# A minibinder against beta-phosphoglucomutase

The target is beta-phosphoglucomutase, an enzyme that interconverts beta-glucose 1-phosphate and glucose 6-phosphate.

Target sequence: MTKLSLPDSIRACLFDLDGVLTRTAVVHAAAWKQMFDEFLRRRDGPSYRPFDSARDYDEYVDGRPRADGVRTFLASRDIDLPEGEPDDPPDADTVHGLGNRKNILVLEKIREEGVEAYPGSVRFVKAARAGGLRTAVVSSSANCRDVLIAAGIEDLFEVRIDGVVAAERKLPGKPHPDTFLEAARELDTAPEAAAVFEDALAGMEAGRSGHFGCVVGVDRVGQADALRAHGADIVVKDLAELLEDDS

The starting minibinder, 71 residues long: SPIPFDEGRYRRTMTAMERAQVRAARRGPQVLKMVRRFARALRAARGDGDRFARLMDWLPRYLRAVDLPFD

Backbone model:
Amino acid sequence: MTKLSLPDSIRACLFDLDGVLTRTAVVHAAAWKQMFDEFLRRRDGPSYRPFDSARDYDEYVDGRPRADGVRTFLASRDIDLPEGEPDDPPDADTVHGLGNRKNILVLEKIREEGVEAYPGSVRFVKAARAGGLRTAVVSSSANCRDVLIAAGIEDLFEVRIDGVVAAERKLPGKPHPDTFLEAARELDTAPEAAAVFEDALAGMEAGRSGHFGCVVGVDRVGQADALRAHGADIVVKDLAELLEDDS
Amino acid sequence: SPIPFDEGRYRRTMTAMERAQVRAARRGPQVLKMVRRFARALRAARGDGDRFARLMDWLPRYLRAVDLPFD
């Protein structure tokens, strides 16, 4: 039996999706590049300057809410578009319309290319379940279920609190603790008996402010010190590091 | 040059959208919401060939991505 390197009082595990369970940063970067390249080509013609999936991604869109990413990148190119409405159709040349195009492209890429789950994360979730711990996924994404299905891991989680559920229940998103608290509640688990697994600073703050029993930071991008500063009790590069040999 | 509006294609598309909405309802509220959004945008694009063409660039991509037939 594999022992988990978590406090003995932990009875439930609450996992973020992107960067914790699935390697989906690559999917988002590709979708941003495709959306912006198609937009710029139509606007500027065949000689357009492409979106740079390293520099432009890192500087203008990564870590930002979708609409903020659109605003920041367009500003870097001196392009001014109307804000529009969140429900704008994807044909609209508005901040929100472009965001909705990007979202469709994410779904398209998930269907055509699949999604890679982190093997160490899958091993950890399976070990937690085998040890009797309850499991939930907590994501700001409206695409969470599709990603879980594409990665083949939907059945590992009893509860899913995602962007769709949060909107329906009017739960404030991260850095507010509300979505993690809702997941704990649905698992009949007190926050003090639940562990939070996150790779983002906003997620660390959600874990801290919710007074969860353990906040685990997953360091995918060299942010270990920042994760600890924002509330991580444990920082790992891979959830498999929390698996102990039978001892 | 503006793309001419094709009323026949519009009518066939709107009929197909009625069927797509029924199928989307069985898939869940998020899919239904998006299909309804497309239907509203297509109705608003009646008579506007350029806008209709842009919507038809995106609609099949979405339907394919969520495994909905479009007929």
């Amino acid at each position: 039996m594999t022992k988990l390197s978590l406090p003995d009082s932990i009875r439930a595990c609450l996992f973020d999706l992107d960067g914790v369970l699935t390697r989906t940063a690559v999917v988002h970067a590709a979708a941003w590049k495709q959306m912006f390249d198609e937009f710029l080509r139509r606007r500027d013609g065949p000689s357009y300057r492409p979106f740079d999936s390293a520099r432009d991604y890192d500087e203008y869109v990564d870590g930002r809410p979708r609409a903020d990413g659109v605003r920041t990148f367009l500003a870097s190119r001196d392009i001014d578009l109307p804000e529009g409405e969140p429900d704008d159709p994807p044909d609209a040349d508005t901040v929100h319309g472009l965001g909705n195009r990007k979202n469709i492209l994410v779904l398209e890429k998930i269907r055509e290319e699949g999604v890679e789950a982190y093997p160490g994360s899958v091993r950890f979730v399976k070990a937690a379940r085998a040890g009797g711990l309850r499991t939930a996924v907590v994501s700001s994404s409206a695409n969470c279920r599709d990603v879980l299905i594409a990665a083949g891991i939907e059945d590992l989680f009893e509860v899913r609190i995602d962007g769709v559920v949060a909107a329906e229940r009017k739960l404030p998103g991260k850095p507010h603790p509300d979505t993690f608290l809702e997941a704990a509640r649905e698992l009949d688990t007190a926050p003090e008996a639940a562990a939070v697994f996150e790779d983002a600073l906003a997620g660390m703050e959600a874990g801290r402010s919710g007074h969860f029993g353990c906040v685990v930071g997953v360091d995918r991008v060299g942010q270990a010190d920042a994760l600890r500063a924002h509330g991580a009790d444990i920082v790992v590069k891979d959830l498999a590091e929390l698996l102990e040999d039978d001892s | 040059s503006p793309i001419p509006f094709d009323e026949g294609r519009y009518r066939r598309t709107m009929t197909a959208m009625e069927r797509a909405q029924v199928r989307a309802a069985r898939r869940g509220p998020q899919v239904l919401k998006m299909v309804r959004r497309f239907a509203r945008a297509l109705r608003a694009a009646r008579g506007d060939g350029d806008r209709f063409a842009r919507l038809m660039d995106w609609l099949p991509r979405y339907l394919r991505a969520v495994d909905l037939p479009f007929d």

The site on the target has two main parts. A loop from Pro86 to Asp91 mixes proline rings with acidic side chains, and a neighbouring helix presents hydrophobic Ile104, Leu105 and Leu107, followed by charged Glu108 and Arg111. The binder meets them with its second and third helices.

All structures and binding outcomes here come from computation, with no experimental measurement behind them. Each variant is compared with the template, meaning the best design so far.

## The binder's tail

Phe70Leu leaves predicted binding essentially unchanged. Neither side chain keeps a steady hold on the target from this position in the C-terminal loop. Binder Lys33 picks up a contact with target Asp87, to no evident benefit, and the starting design remains the template.

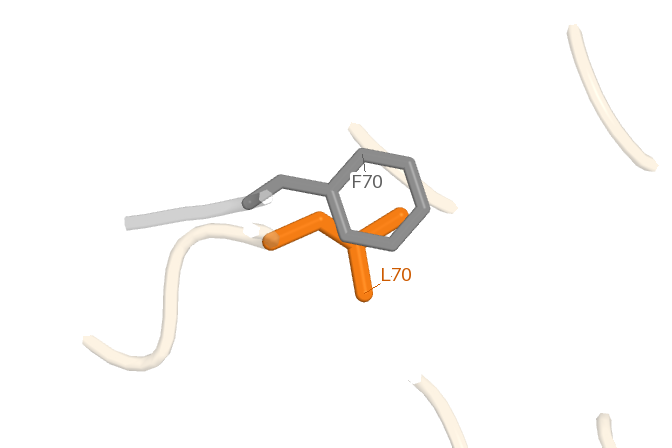
Phe70Leu, with the old side chain gray and the new one orange; target residues, blue in close-ups, are too distant to be drawn here. Dashes in these pictures mark polar contacts in a single prediction; only those that persist from model to model count as bonds in the text.

## Helix 2 and the target's acidic loop

Ala41Gly is a better predicted binder and becomes the template. The alanine methyl in helix 2 rests on target Pro89, whereas glycine only grazes it, and binder Arg37 and Arg40 gain contacts with target Asn100 and Asp87, respectively. Glycine usually costs a helix some stability, but removing the methyl may let this one settle more comfortably against the loop.

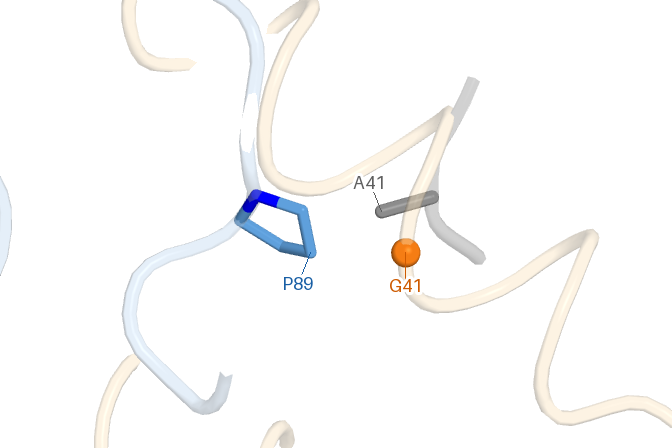
Ala41Gly beside target Pro89.

With Arg37Ile, predicted binding is stronger again, and the mutation is kept. In the template, the arginine hydrogen-bonds to the backbone of target Pro86 and lies against Asp87, Asp88 and Asn100. Isoleucine touches Asp87 and Pro89; meanwhile, binder Leu55 reaches Pro89 and binder Met34 leaves target Asn100. Despite the loop's negative charge, a compact hydrophobic side chain seems to suit this spot, perhaps because it is cheaper to immobilize and desolvate.

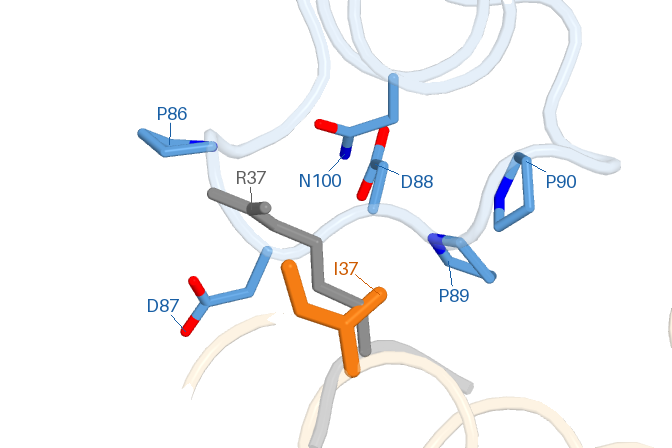
Arg37Ile with target Pro86, Asp87, Asp88, Pro89, Pro90 and Asn100.

Phe38Leu comes out ahead in the prediction and joins the template. Phenylalanine spans target Pro90 and Ile104, while leucine keeps only Pro90. Binder Leu55 shifts from target Pro89 to Pro90, and binder Ile37 and Asp67 lose their packing against target Pro89 and Arg111, respectively. The smaller side chain may allow a better fit around Pro90, though the contacts alone do not establish that.

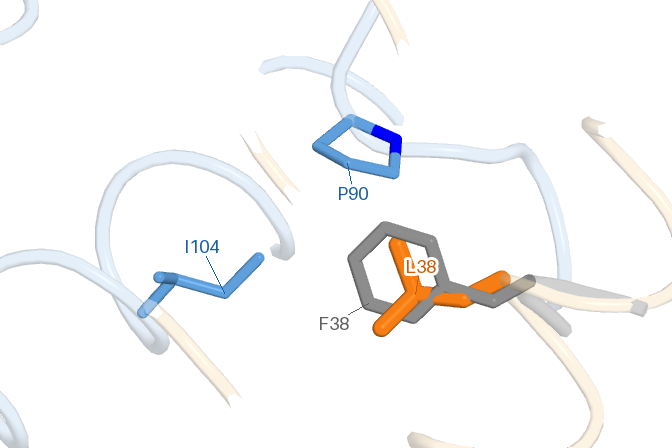
Phe38Leu with target Pro90 and Ile104.

## The core around target Pro89, Pro90 and Ile104

Tyr62Trp is a much poorer predicted binder. From binder helix 3, tyrosine covers Ile104 and Leu107 on the target helix. Tryptophan retains Ile104 but gives up Leu107 for Pro90 and Asn100. The larger ring probably disturbs the fit between the helices, and a salt bridge gained between binder Asp67 and target Arg111 does not compensate. Tyr62 stays.

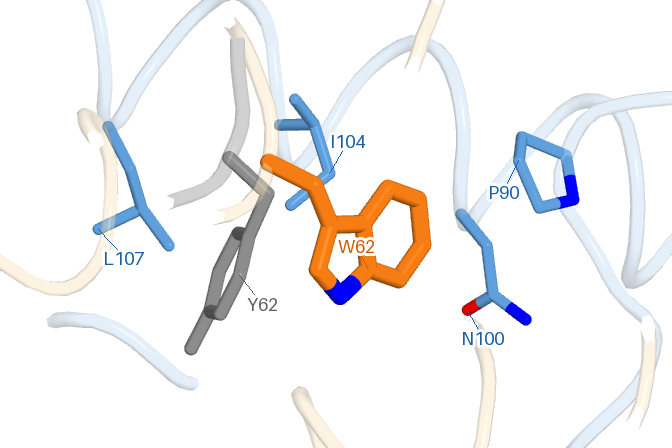
Tyr62Trp among target Pro90, Asn100, Ile104 and Leu107.

Leu55Phe falls far behind in the prediction. Leucine, also on helix 3, sits against target Pro90 and Asp91. The variant cannot be placed reliably on the target, so there are no new contacts to interpret, although a rigid ring may simply be too bulky here.

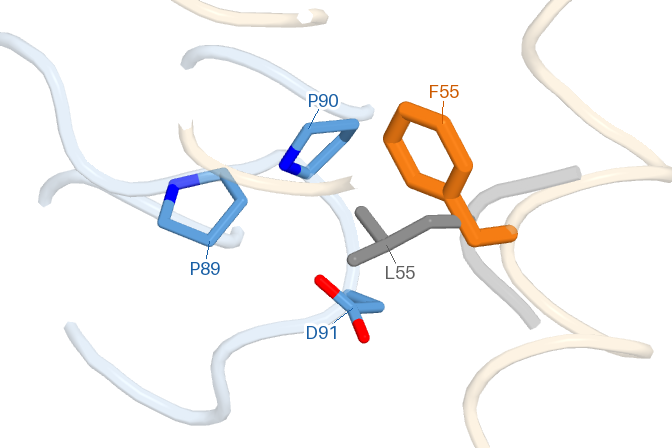
Leu55Phe with target Pro89, Pro90 and Asp91.

Back on helix 2, Gly41Phe makes predicted binding much weaker. Glycine just brushes target Pro89, and with phenylalanine no trustworthy bound arrangement emerges. Since glycine also outperforms alanine, the likely lesson is that the loop leaves very little room for a side chain.

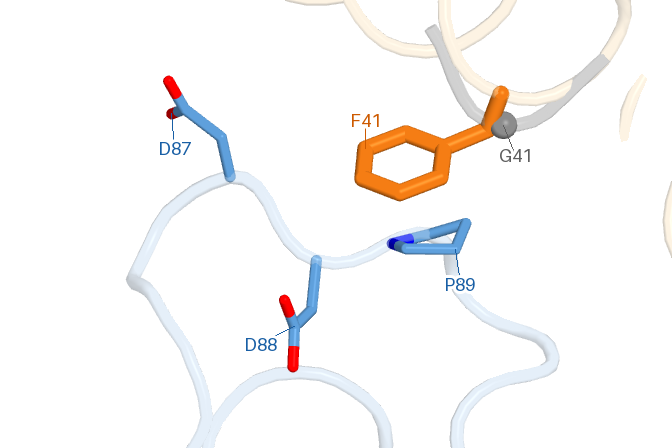
Gly41Phe with target Asp87, Asp88 and Pro89.

Leu38Met gives a poorer predicted binder, so leucine is retained. Both residues contact target Pro90, but with methionine, binder Leu55 loses Pro90 and binder Met34 loses target Ile104. Binder Ile37 and Asp67 regain contacts with target Pro89 and Arg111, respectively, without rescuing it. Leucine's branched shape may support the surrounding core better than either a flexible chain or an aromatic ring.

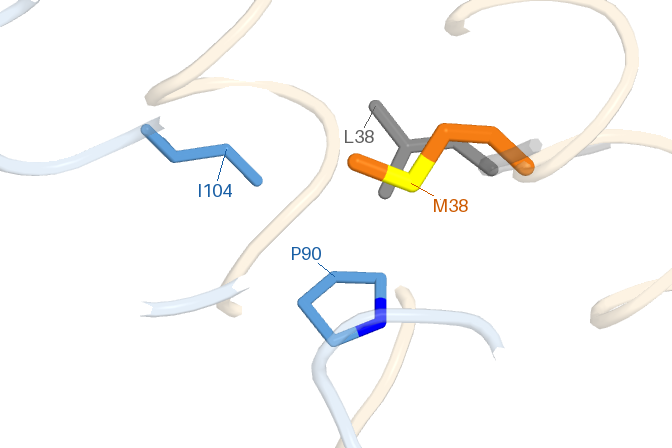
Leu38Met beside target Pro90 and Ile104.

## Around target Asp91, and out on helix 1

For Leu55Val, predicted binding is far weaker. Where leucine reaches both Pro90 and Asp91 of the target, the shorter valine scarcely meets Asp91, and binder Arg54 loses its salt bridge to that aspartate. Valine probably underfills the space, and its beta-branching is also less favorable in a helix.

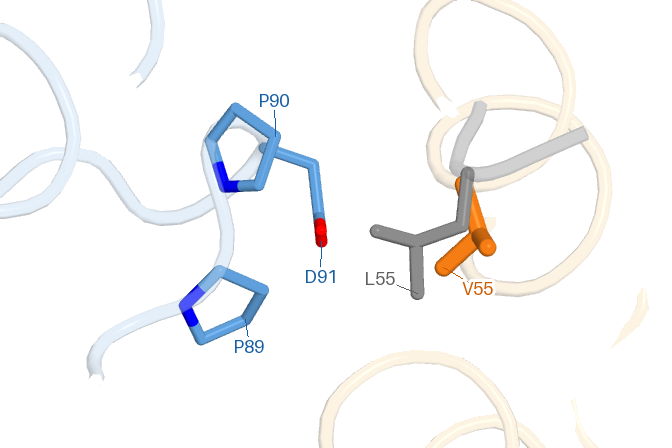
Leu55Val near target Pro89, Pro90 and Asp91.

Leu55Tyr also comes out far behind in the prediction. Tyrosine preserves leucine's contacts with target Pro90 and Asp91 and even adds a hydrogen bond to Asp91. However, binder Trp58 now touches Asp91 and loses Ile104 and Leu105 on the target helix. The added polar contact appears to come at the price of more valuable hydrophobic packing next door.

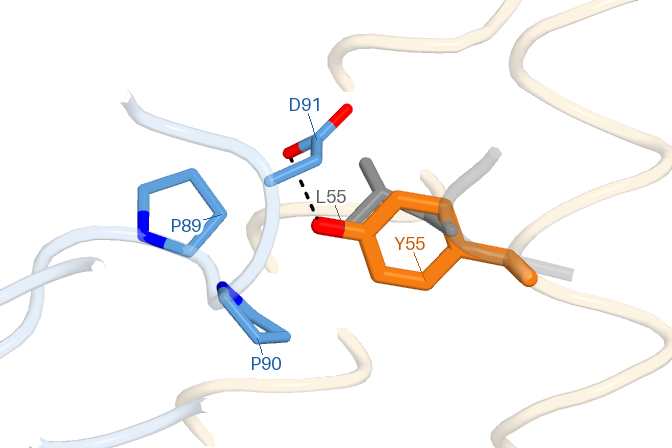
Leu55Tyr alongside target Pro89, Pro90 and Asp91.

Val22Glu comes out about level in the prediction and is not carried forward. The position lies on binder helix 1, where neither valine nor glutamate makes lasting contact with the target, which presumably explains why the new charge matters so little.

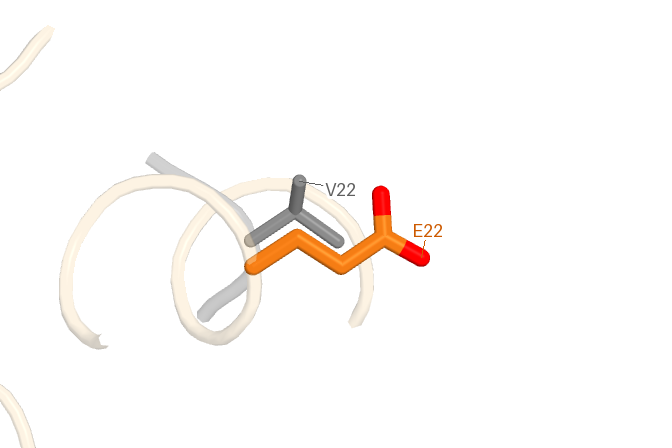
Val22Glu, with no target residue near enough to draw.

Leu55Glu is a far poorer predicted binder. Glutamate gives up leucine's contact with target Pro90 and brings a negative charge up against Asp91, while the salt bridge from binder Arg51 to Asp91 disappears. Repulsion and lost hydrophobic packing probably both contribute, and the template keeps Leu55.

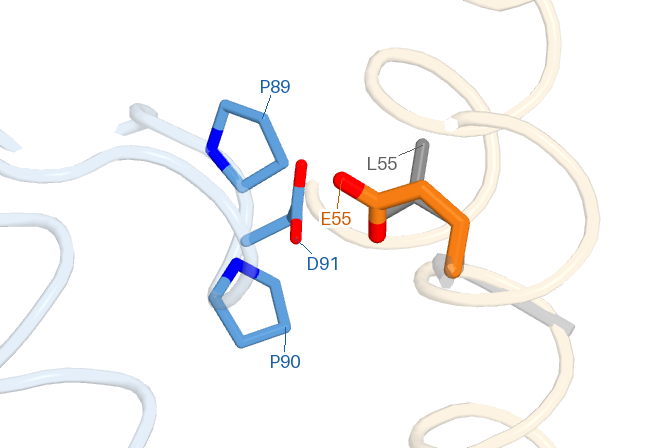
Leu55Glu with target Pro89, Pro90 and Asp91.

## Helix 3 against target Leu107 and Glu108

Ala65Ile weakens predicted binding. Alanine tucks against target Leu107 and Glu108, and isoleucine extends to Ile104 as well. But binder Tyr62 loses Leu107, and binder Arg27 ends up near the similarly charged target Arg111. The extra bulk seems to shift the binder into a less favorable position, even though it makes new contacts.

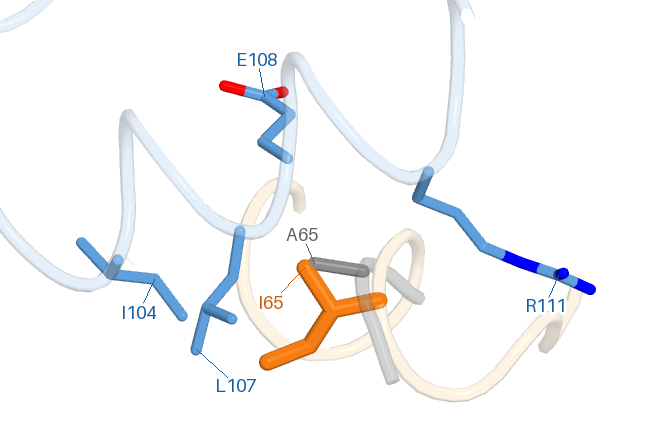
Ala65Ile with target Ile104, Leu107, Glu108 and Arg111.

Ala65Lys trails the template by a wide margin in the prediction. Lysine could in principle pair with target Glu108, but the variant yields no dependable model of the complex. Taken with the isoleucine result, this suggests that alanine's place against Leu107 and Glu108 is too tight for a large residue.

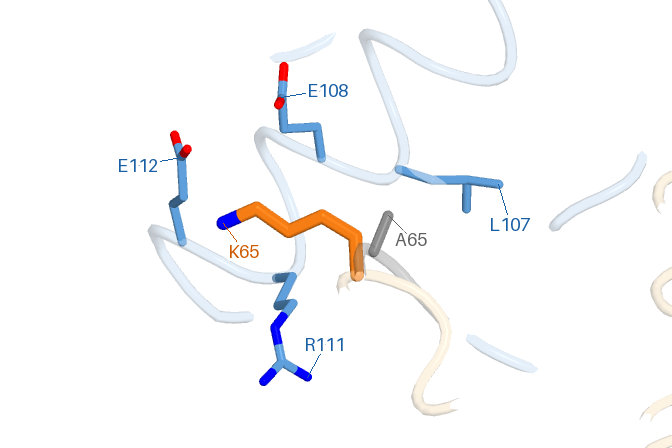
Ala65Lys laid onto the template's pose, with target Leu107, Glu108, Arg111 and Glu112.

With Arg61Ile, predicted binding is much weaker, and the template stands. Arginine forms a salt bridge with target Glu108, whereas isoleucine merely rests against it, probably leaving the carboxylate without a good partner. The same substitution helps at binder position 37, where the template's arginine has no salt bridge to lose.

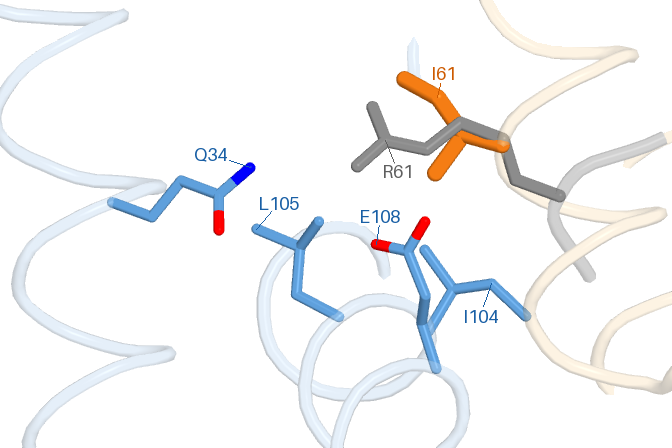
Arg61Ile with target Gln34, Ile104, Leu105 and Glu108.

## The interface as a whole

The best design is Arg37Ile + Phe38Leu + Ala41Gly, a far better predicted binder than the starting design, with a confidently modelled interface.

Its sequence: SPIPFDEGRYRRTMTAMERAQVRAARRGPQVLKMVRILARGLRAARGDGDRFARLMDWLPRYLRAVDLPFD

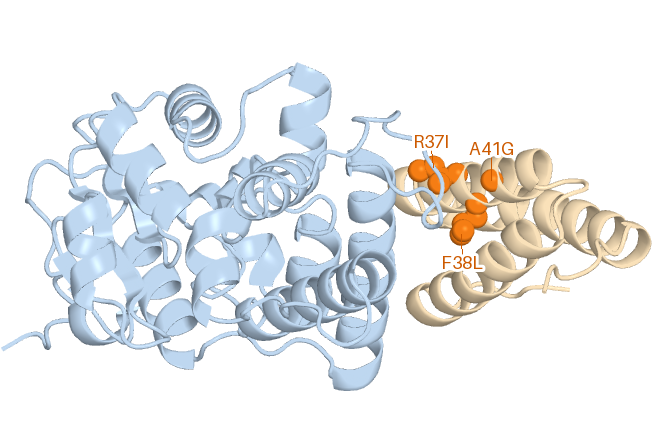
The whole final complex, with the target pale blue, the binder pale orange and Arg37Ile + Phe38Leu + Ala41Gly as orange spheres.

Against the target's loop, the predictions favor compact nonpolar residues on binder helix 2: isoleucine at 37, leucine at 38 and glycine at 41. On helix 3 they favor leucine at 55, where shorter, aromatic and acidic replacements all fare much worse, along with tyrosine at 62 and a small residue at 65. Binder Met34 and Trp58 complete the hydrophobic cover over target Ile104, and binder Gln30 touches target Val164, although no mutation tests these positions.

Around that core, the modelled interface pairs binder arginines with target acids: Arg40 with Asp87, Arg51 and Arg54 with Asp91, and Arg61 with Glu108. Binder Arg64 adds a backbone hydrogen bond to target Arg111. The predictions favor keeping the positive charge at 61, keeping negative charge at 55 away from Asp91, and avoiding extra bulk at binder positions 41, 55, 62 and 65, even when it offers a new contact.